Fitting a two-helix minibinder to a Rha family regulator

An arginine on one of the target's helices does double duty in this site: its charged tip pairs with a binder aspartate, while greasy binder side chains lean against it. The target is a Rha family transcriptional regulator from Enterobacteriaceae, possibly just one domain of it.

Target sequence: MMLSTEIRMTSSEIAELTGKKHKNVIADCRTVFEALNLQSADFSADYIDAQKEFILDRDLTMTLVMGYSIPLRHRVARRLRELESLRGAMGMRVFEEVAA

Starting binder, 85 residues: SKMAINFLLVELDEIKKGMNKLRKKIKEMEKKEKDKNYKASEEFKLKLKALKIILDILQMIYDFLKKLLKKAIKIDKKKKKKKKQ

This is the structural model for those sequences.
């Protein structure tokens, strides 16, 4: 079994699963790399037919894949707001322990 | 393909393990709350509610990734049929 930090997904697979055009996923990857001060060359791979793609680690893959789902983002945001209201009742320290 | 399926299987397993630990903690706290000899503090009740919300968030992420796994398997089967044609 591969360790969770070693699992990978390609930008072409992300495109297929999310219904996005591969070139748009490539552009989104570059935006994420720039925002996180990462080098795109570290993730680049040759693809079939001389096309380029990225191979992303676990965290970057989840960043893109979850980010593409508006329904998931909305539901999670609502639940996080509910947790935030409990923080007011419990005190900051307890909320930080639960959120971690 | 193979990378996406492996990714999703590993990630789902990790989330499931976390959910199971949280369910055990929640069940333990609920059993304690039902004990006539124990008076749950307000902090205890709020912590229990927070853990249930965290479990719900994990469940939503799990369900989302499970749908992606089904799609990845479907795509992989489609590619194997094209290869034979």
């Amino acid at each position: 079994m591969m360790l969770s930090t070693e699992i990978r997904m390609t930008s072409s697979e992300i495109a297929e699963l999310t219904g996005k055009k591969h070139k748009n996923v490539i552009a989104d990857c570059r935006t994420v790399f720039e925002a996180l001060n990462l080098q795109s060359a570290d993730f680049s791979a040759d693809y079939i037919d001389a096309q380029k793609e990225f191979i992303l680690d676990r965290d970057l893959t989840m960043t893109l894949v979850m980010g593409y789902s508006i329904p998931l983002r909305h539901r999670v945001a609502r639940r996080l707001r509910e947790l935030e209201s409990l923080r007011g009742a419990m005190g900051m320290r307890v909320f930080e322990e639960v959120a971690a | 393909s193979k990378m996406a399926i492996n990714f999703l299987l590993v990630e789902l397993d990790e989330i499931k393990k976390g959910m199971n630990k949280l369910r055990k903690k929640i069940k333990e706290m609920e059993k304690k709350e039902k004990d006539k000899n124990y008076k749950a503090s307000e902090e205890f009740k709020l912590k229990l509610k927070a853990l249930k919300i965290i479990l719900d968030i994990l469940q939503m992420i799990y369900d989302f990734l499970k749908k992606l796994l089904k799609k990845a398997i479907k795509i992989d089967k489609k590619k194997k049929k094209k290869k034979k044609q």

The binder's first helix lies near the target's N-terminal residues, and its second runs across target M62, M66 and that arginine, R79. Every structure and every effect on binding described here is computed, with no experiment behind it. Each step mutates the baseline, the best binder so far.

The first step is E43A+M60L+L65F, all on the second helix. Binder E43 grazes target V94, M60 rests on target R75 and R79, and L65 meets target M62. The trio outperforms the start in silico and becomes the baseline. A43 has no steady partner, L60 keeps R75, and F65 adds target M66, but the credit cannot yet be divided.

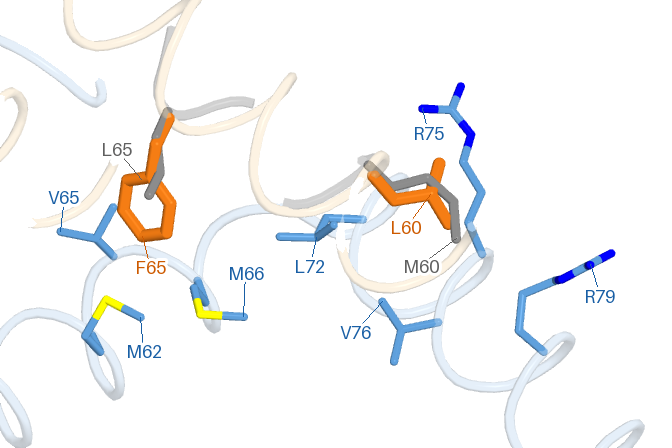
M60L and L65F near target M62, M66, R75 and R79, with old side chains gray, new ones orange and target residues blue. Only one of the repeated predictions is pictured each time, with dashes for its possible hydrogen bonds; the text goes by what most predictions agree on, which may be fewer bonds.

F65L restores leucine where the ring spans target M62 and M66. This outperforms the baseline in silico and is kept. Leucine reaches only M62, so the ring's extra contact apparently earns nothing here. The earlier gain presumably belongs to E43A, M60L or both.

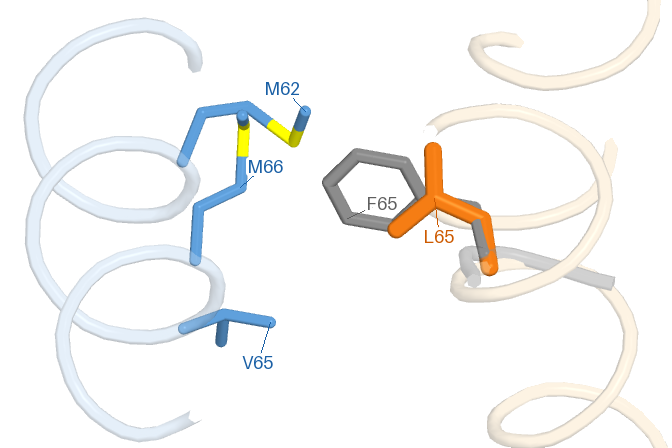
F65L beside target M62, V65 and M66.

I53V+L60V shortens two side chains on the second helix. Binder I53 lies against target R79, E82 and L83, and L60 against target R75. In silico, the pair underperforms. V53 loses E82 while V60 still reaches R75. Looser packing is plausible, though either mutation could be responsible.

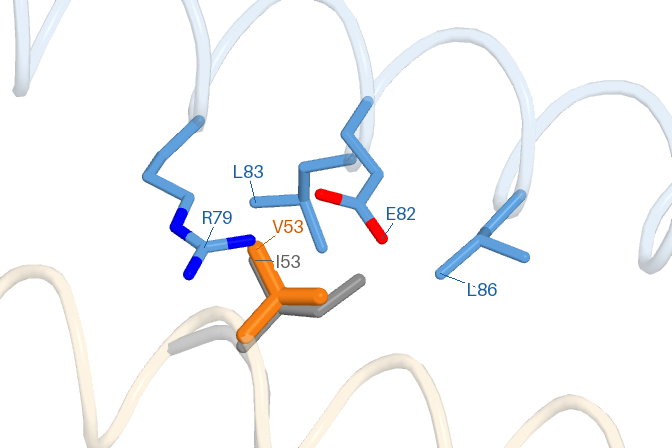
I53V with target R79, E82, L83 and L86.

A4I enlarges a first-helix alanine that nestles against target M9 and E13, with a backbone hydrogen bond to E13. It underperforms badly in silico, and the model cannot place the binder with confidence. The helix may sit too close to the target here for a branched side chain.

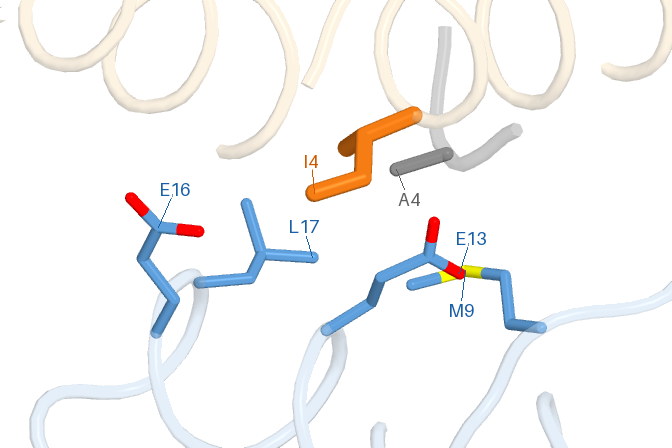
A4I among target M9, E13, E16 and L17.

I57W puts tryptophan in the middle of the second helix, where isoleucine contacts target V76 and R79. The variant underperforms by a wide margin in silico. The indole keeps R79 and trades V76 for target L80 and L83, while binder L68 loses target L17. Its bulk probably shifts the helix at the expense of packing farther along.

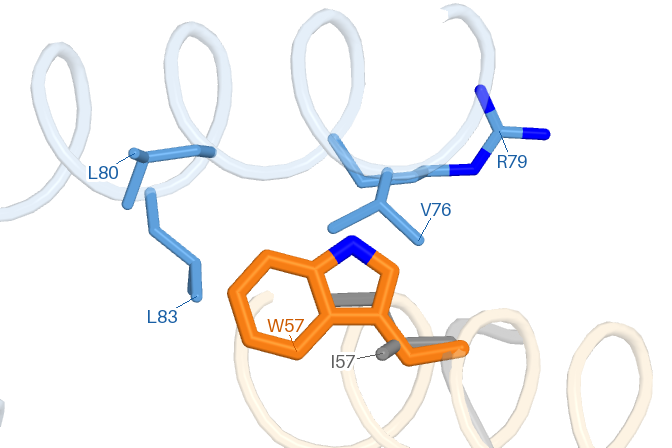
I57W alongside target V76, R79, L80 and L83.

Next comes E11D+E14R+A72E. Binder E11 forms a salt bridge with target R58 and touches M62, E14 rests on target S4, and A72 brushes target L17. In silico this underperforms severely, with no reliable placement. A shorter acid and a new positive charge near R58 could both hurt, as could an acid beside L17, but their effects are entangled.

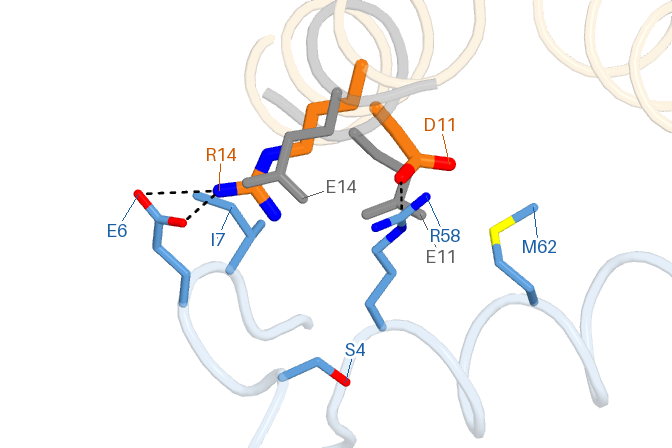
E11D and E14R near target S4, R58 and M62.

L68D replaces a second-helix leucine that sits on target L17. The aspartate underperforms heavily in silico. It only skims target L17 and V65, and binder V10 and E14 lose target S4. The likely problem is a charge in a greasy patch, which offers nothing in return for the water it must shed.

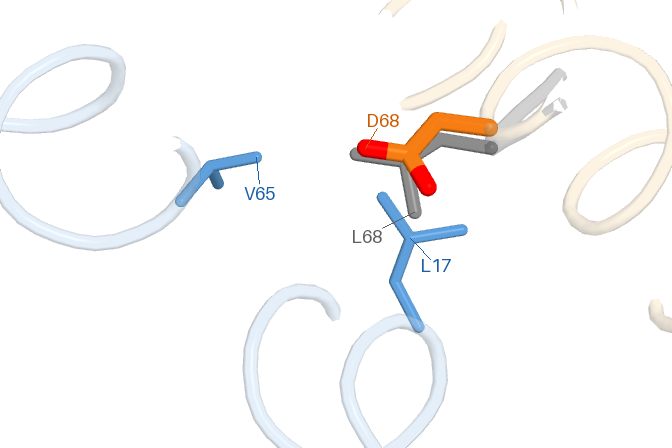
L68D next to target L17 and V65.

A4I+E14F alters the alanine against target M9 and E13 together with the glutamate on target S4. The combination greatly underperforms in silico. This time I4 is placed, touching target M9, E13 and L17, but its backbone hydrogen bond is gone and binder F7 loses target R8. F14 merely grazes target R58. A4I is sufficient for a large loss alone, so it is the main suspect.

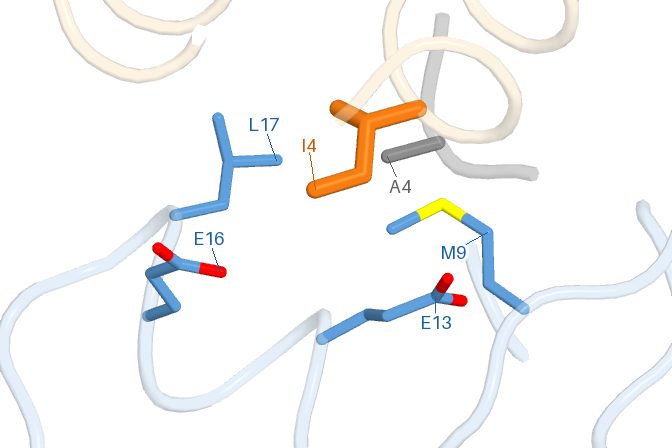
A4I with target M9, E13, E16 and L17 drawn.

F7I+E11L+K17A reworks the first helix. Binder F7 is surrounded by target I7, R8, M9, R58, T61 and M62, E11 pairs with R58 and touches M62, and K17 has no regular partner. The set underperforms sharply in silico. The new isoleucine no longer reaches R58 or M62. L11 touches both but cannot form the salt bridge, and A17 stays clear. An underfilled pocket is one possible cause among these changes.

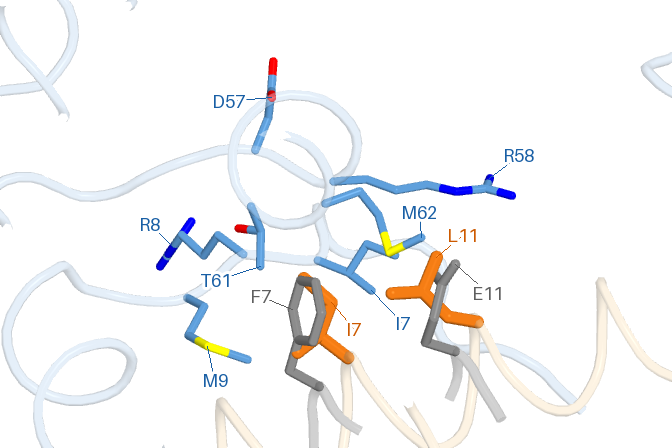
F7I and E11L around target I7, R8, M9, R58, T61 and M62.

E14Y changes just the glutamate lying on target S4. In silico it performs about level with the baseline, which stays. The tyrosine finds no lasting contact, and binder V10 also leaves S4, suggesting that this edge of the site contributes little.

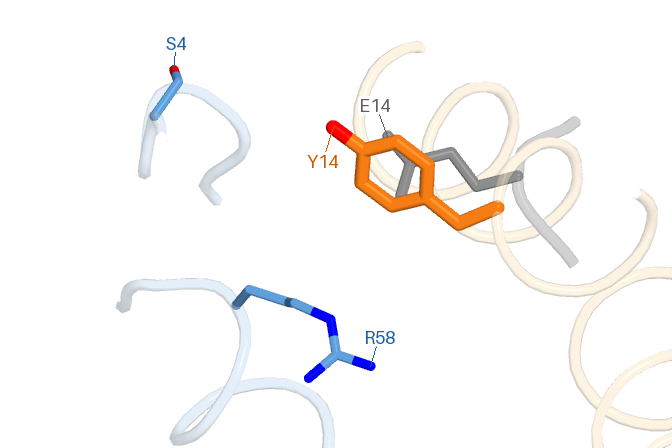
E14Y near target S4 and R58.

L60V, by itself, trims the leucine on target R75. It underperforms in silico. Valine still touches R75, so the contacts do not explain the loss, although valine is shorter and less comfortable in a helix. This mutation could account for the earlier I53V+L60V result, leaving I53V unresolved.

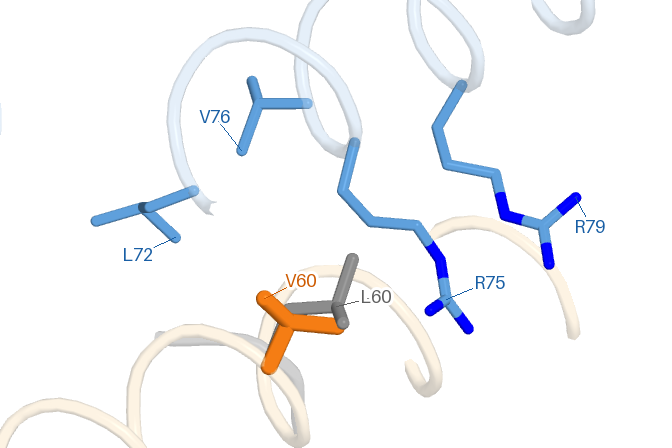
L60V beside target L72, R75, V76 and R79.

A72M+K79R acts on the far end of the second helix, where binder A72 lightly touches target L17 and binder K79 forms a salt bridge with target E16. The result underperforms the baseline greatly in silico. M72 presses on E16 and L17, and the new arginine keeps the bridge. However, binder M3 loses target R8, A4 loses target M9, and S1 moves its hydrogen bond from target E13 to E16. Added bulk may be nudging the first helix out of position.

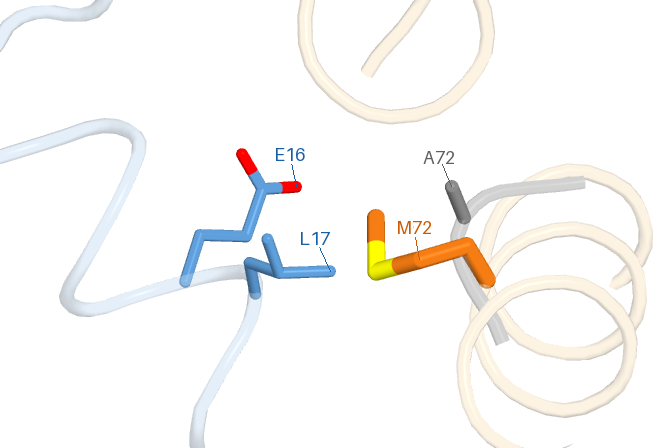
A72M next to target E16 and L17.

K49Q+I75A changes both ends of the second helix's contact face: binder K49 lies on target L86, and I75 on target E16. It underperforms drastically in silico and yields no trustworthy complex. Both mutations remove nonpolar surface, which might loosen the ends, but neither is tested separately.

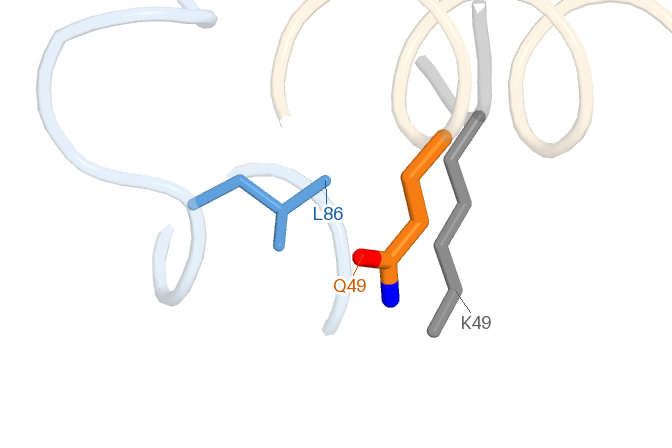
K49Q with target L86.

K2Q+E11L returns to the first helix. Binder K2 just brushes target E13, while E11 bridges to target R58 and touches M62. This pair outperforms the baseline in silico and replaces it. Q2 remains marginal, L11 rests on M62, and binder E14 now supplies the salt bridge to R58. Leucine may suit the methionine better while a neighbor handles the charge, though K2Q could share the credit. With E11L tolerated here, F7I becomes the likelier cause of the loss in F7I+E11L+K17A.

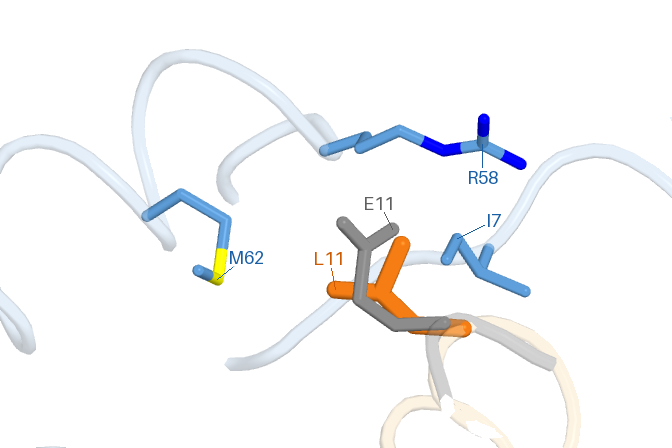
E11L among target I7, R58 and M62.

A50L enlarges a second-helix alanine in faint contact with target L83 and L86. In silico, the leucine underperforms. It settles on L83 and no other notable change appears, so the contacts offer no clear explanation. There may be too little room.

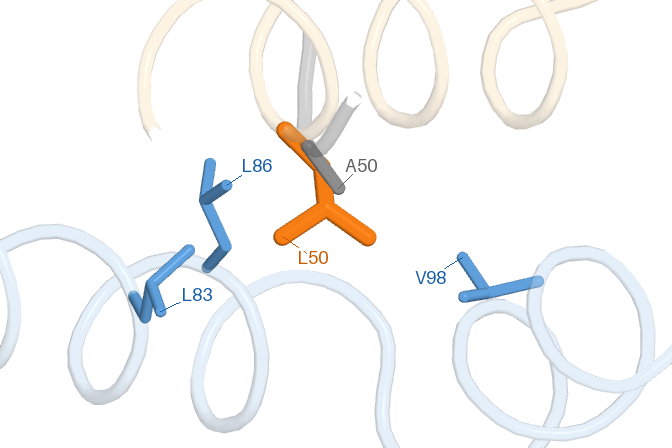
A50L near target L83, L86 and V98.

I54Q+D56N swaps in two amides. Binder I54 touches target L83, and D56 lies against target R79, forming a salt bridge. The variant underperforms substantially in silico, and its position on the target is uncertain. Glutamine is a poor partner for leucine, and asparagine cannot balance arginine's charge, so either could be costly.

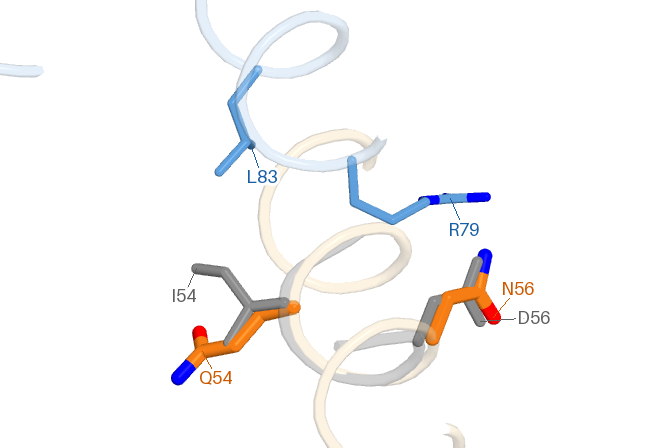
I54Q and D56N by target R79 and L83, with the variant laid onto the earlier design's pose.

F7K+L22I+L46A changes the ring in the pocket between target M9 and M62, a first-helix leucine with no steady contact, and a second-helix leucine on target M90. Together they underperform by a large margin in silico. K7 loses target M9, R58, T61 and M62, instead forming a salt bridge with target E13 and a hydrogen bond to target R8's backbone. Binder M3 loses target R8 and T10, while I22 stays clear and A46 keeps M90. The new polar bonds probably cannot make up for the vacated pocket, though F7K is not isolated.

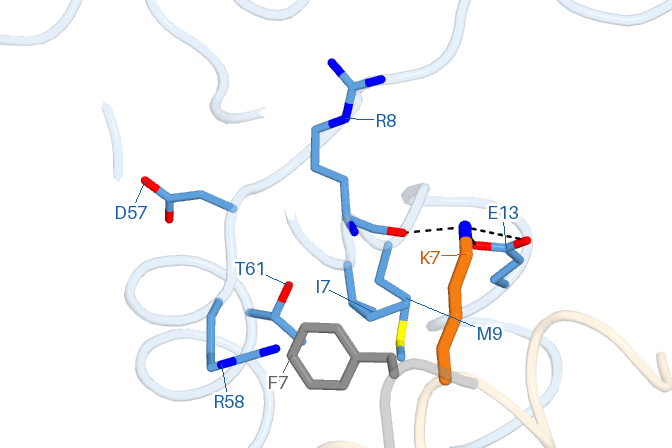
F7K with target I7, R8, M9, E13, R58 and T61.

In E14N+E42K+L65F, the binder's original residues are a glutamate bridging to target R58, a glutamate with no steady partner, and a leucine on target M62. The set roughly matches the baseline in silico and is not kept. N14 and K42 make no lasting contacts. F65 again adds target M66, while binder F7 loses M62. The R58 bridge looks dispensable, unless another change offsets its loss.

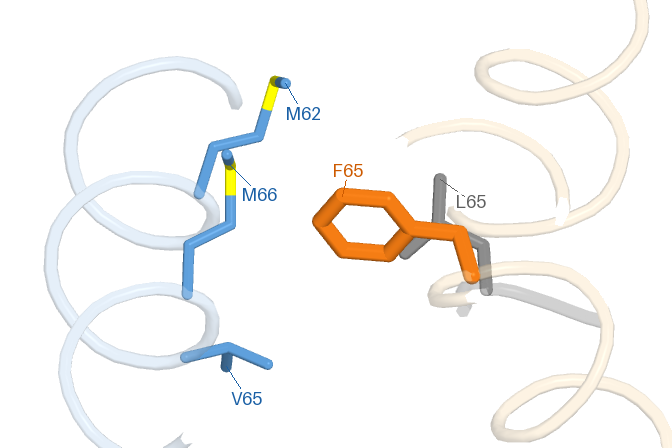
L65F against target M62, V65 and M66.

F64Y+L68N+K71Y changes a stripe along the second helix. Binder F64 nestles among target V65, M66, S69 and L72. L68 and K71 both touch target L17, and K71 hydrogen-bonds to its backbone. The trio underperforms markedly in silico, with no dependable binding arrangement. L68N echoes the polar L68D, but a hydroxyl in a largely greasy pocket or the loss of the lysine could also matter.

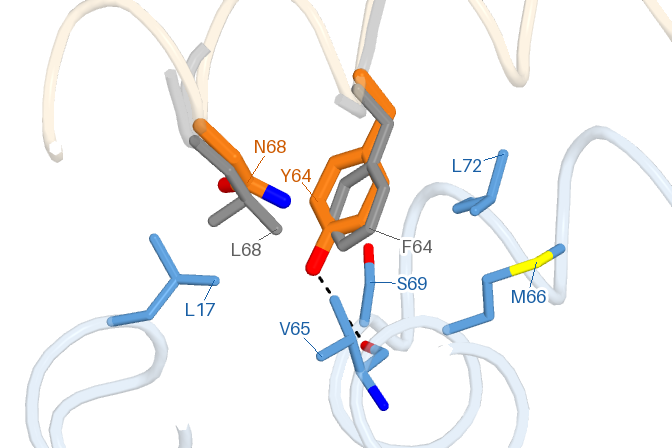
F64Y and L68N near target L17, V65, M66, S69 and L72.

The best design overall carries K2Q+E11L+E43A+M60L. It far outperforms the start in silico, and its interface is predicted with confidence.

Final binder: SQMAINFLLVLLDEIKKGMNKLRKKIKEMEKKEKDKNYKASEAFKLKLKALKIILDILQLIYDFLKKLLKKAIKIDKKKKKKKKQ

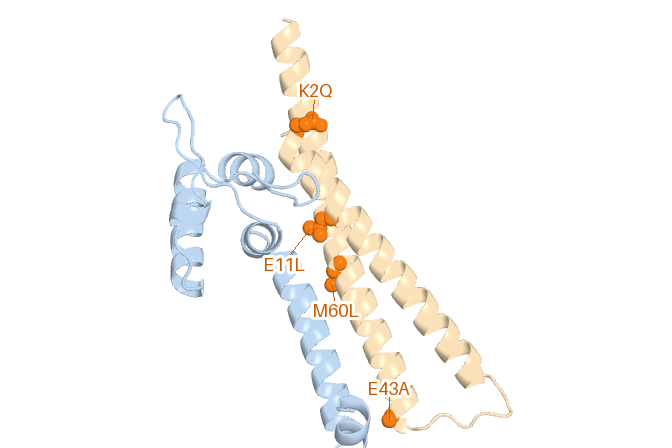
The whole final complex, with the target pale blue, the binder pale orange and side chains that differ from the start as orange spheres.

On the binder's first helix, the predictions favor a small alanine at position 4 against target M9 and E13, and phenylalanine at 7 in the pocket reaching to target M62, although 7 was only changed alongside other positions. Leucine at 11 sits well on M62 in the company of Q2. Position 14 is more forgiving.

On the second helix, they favor medium-sized hydrophobic side chains: isoleucine at 57 by target V76 and R79, leucine at 60 on target R75, leucine at 65 on target M62, and leucine at 68 on target L17. With less direct evidence, they support keeping binder I54 on target L83, D56 paired with target R79, and F64 by target M66.

The predictions disfavor extra bulk at binder positions 4, 50 and 57, and possibly 72, along with valine at 60 and polar residues facing target L17 from position 68. Against this target, a side chain that touches more residues is often no better than a smaller one that fits.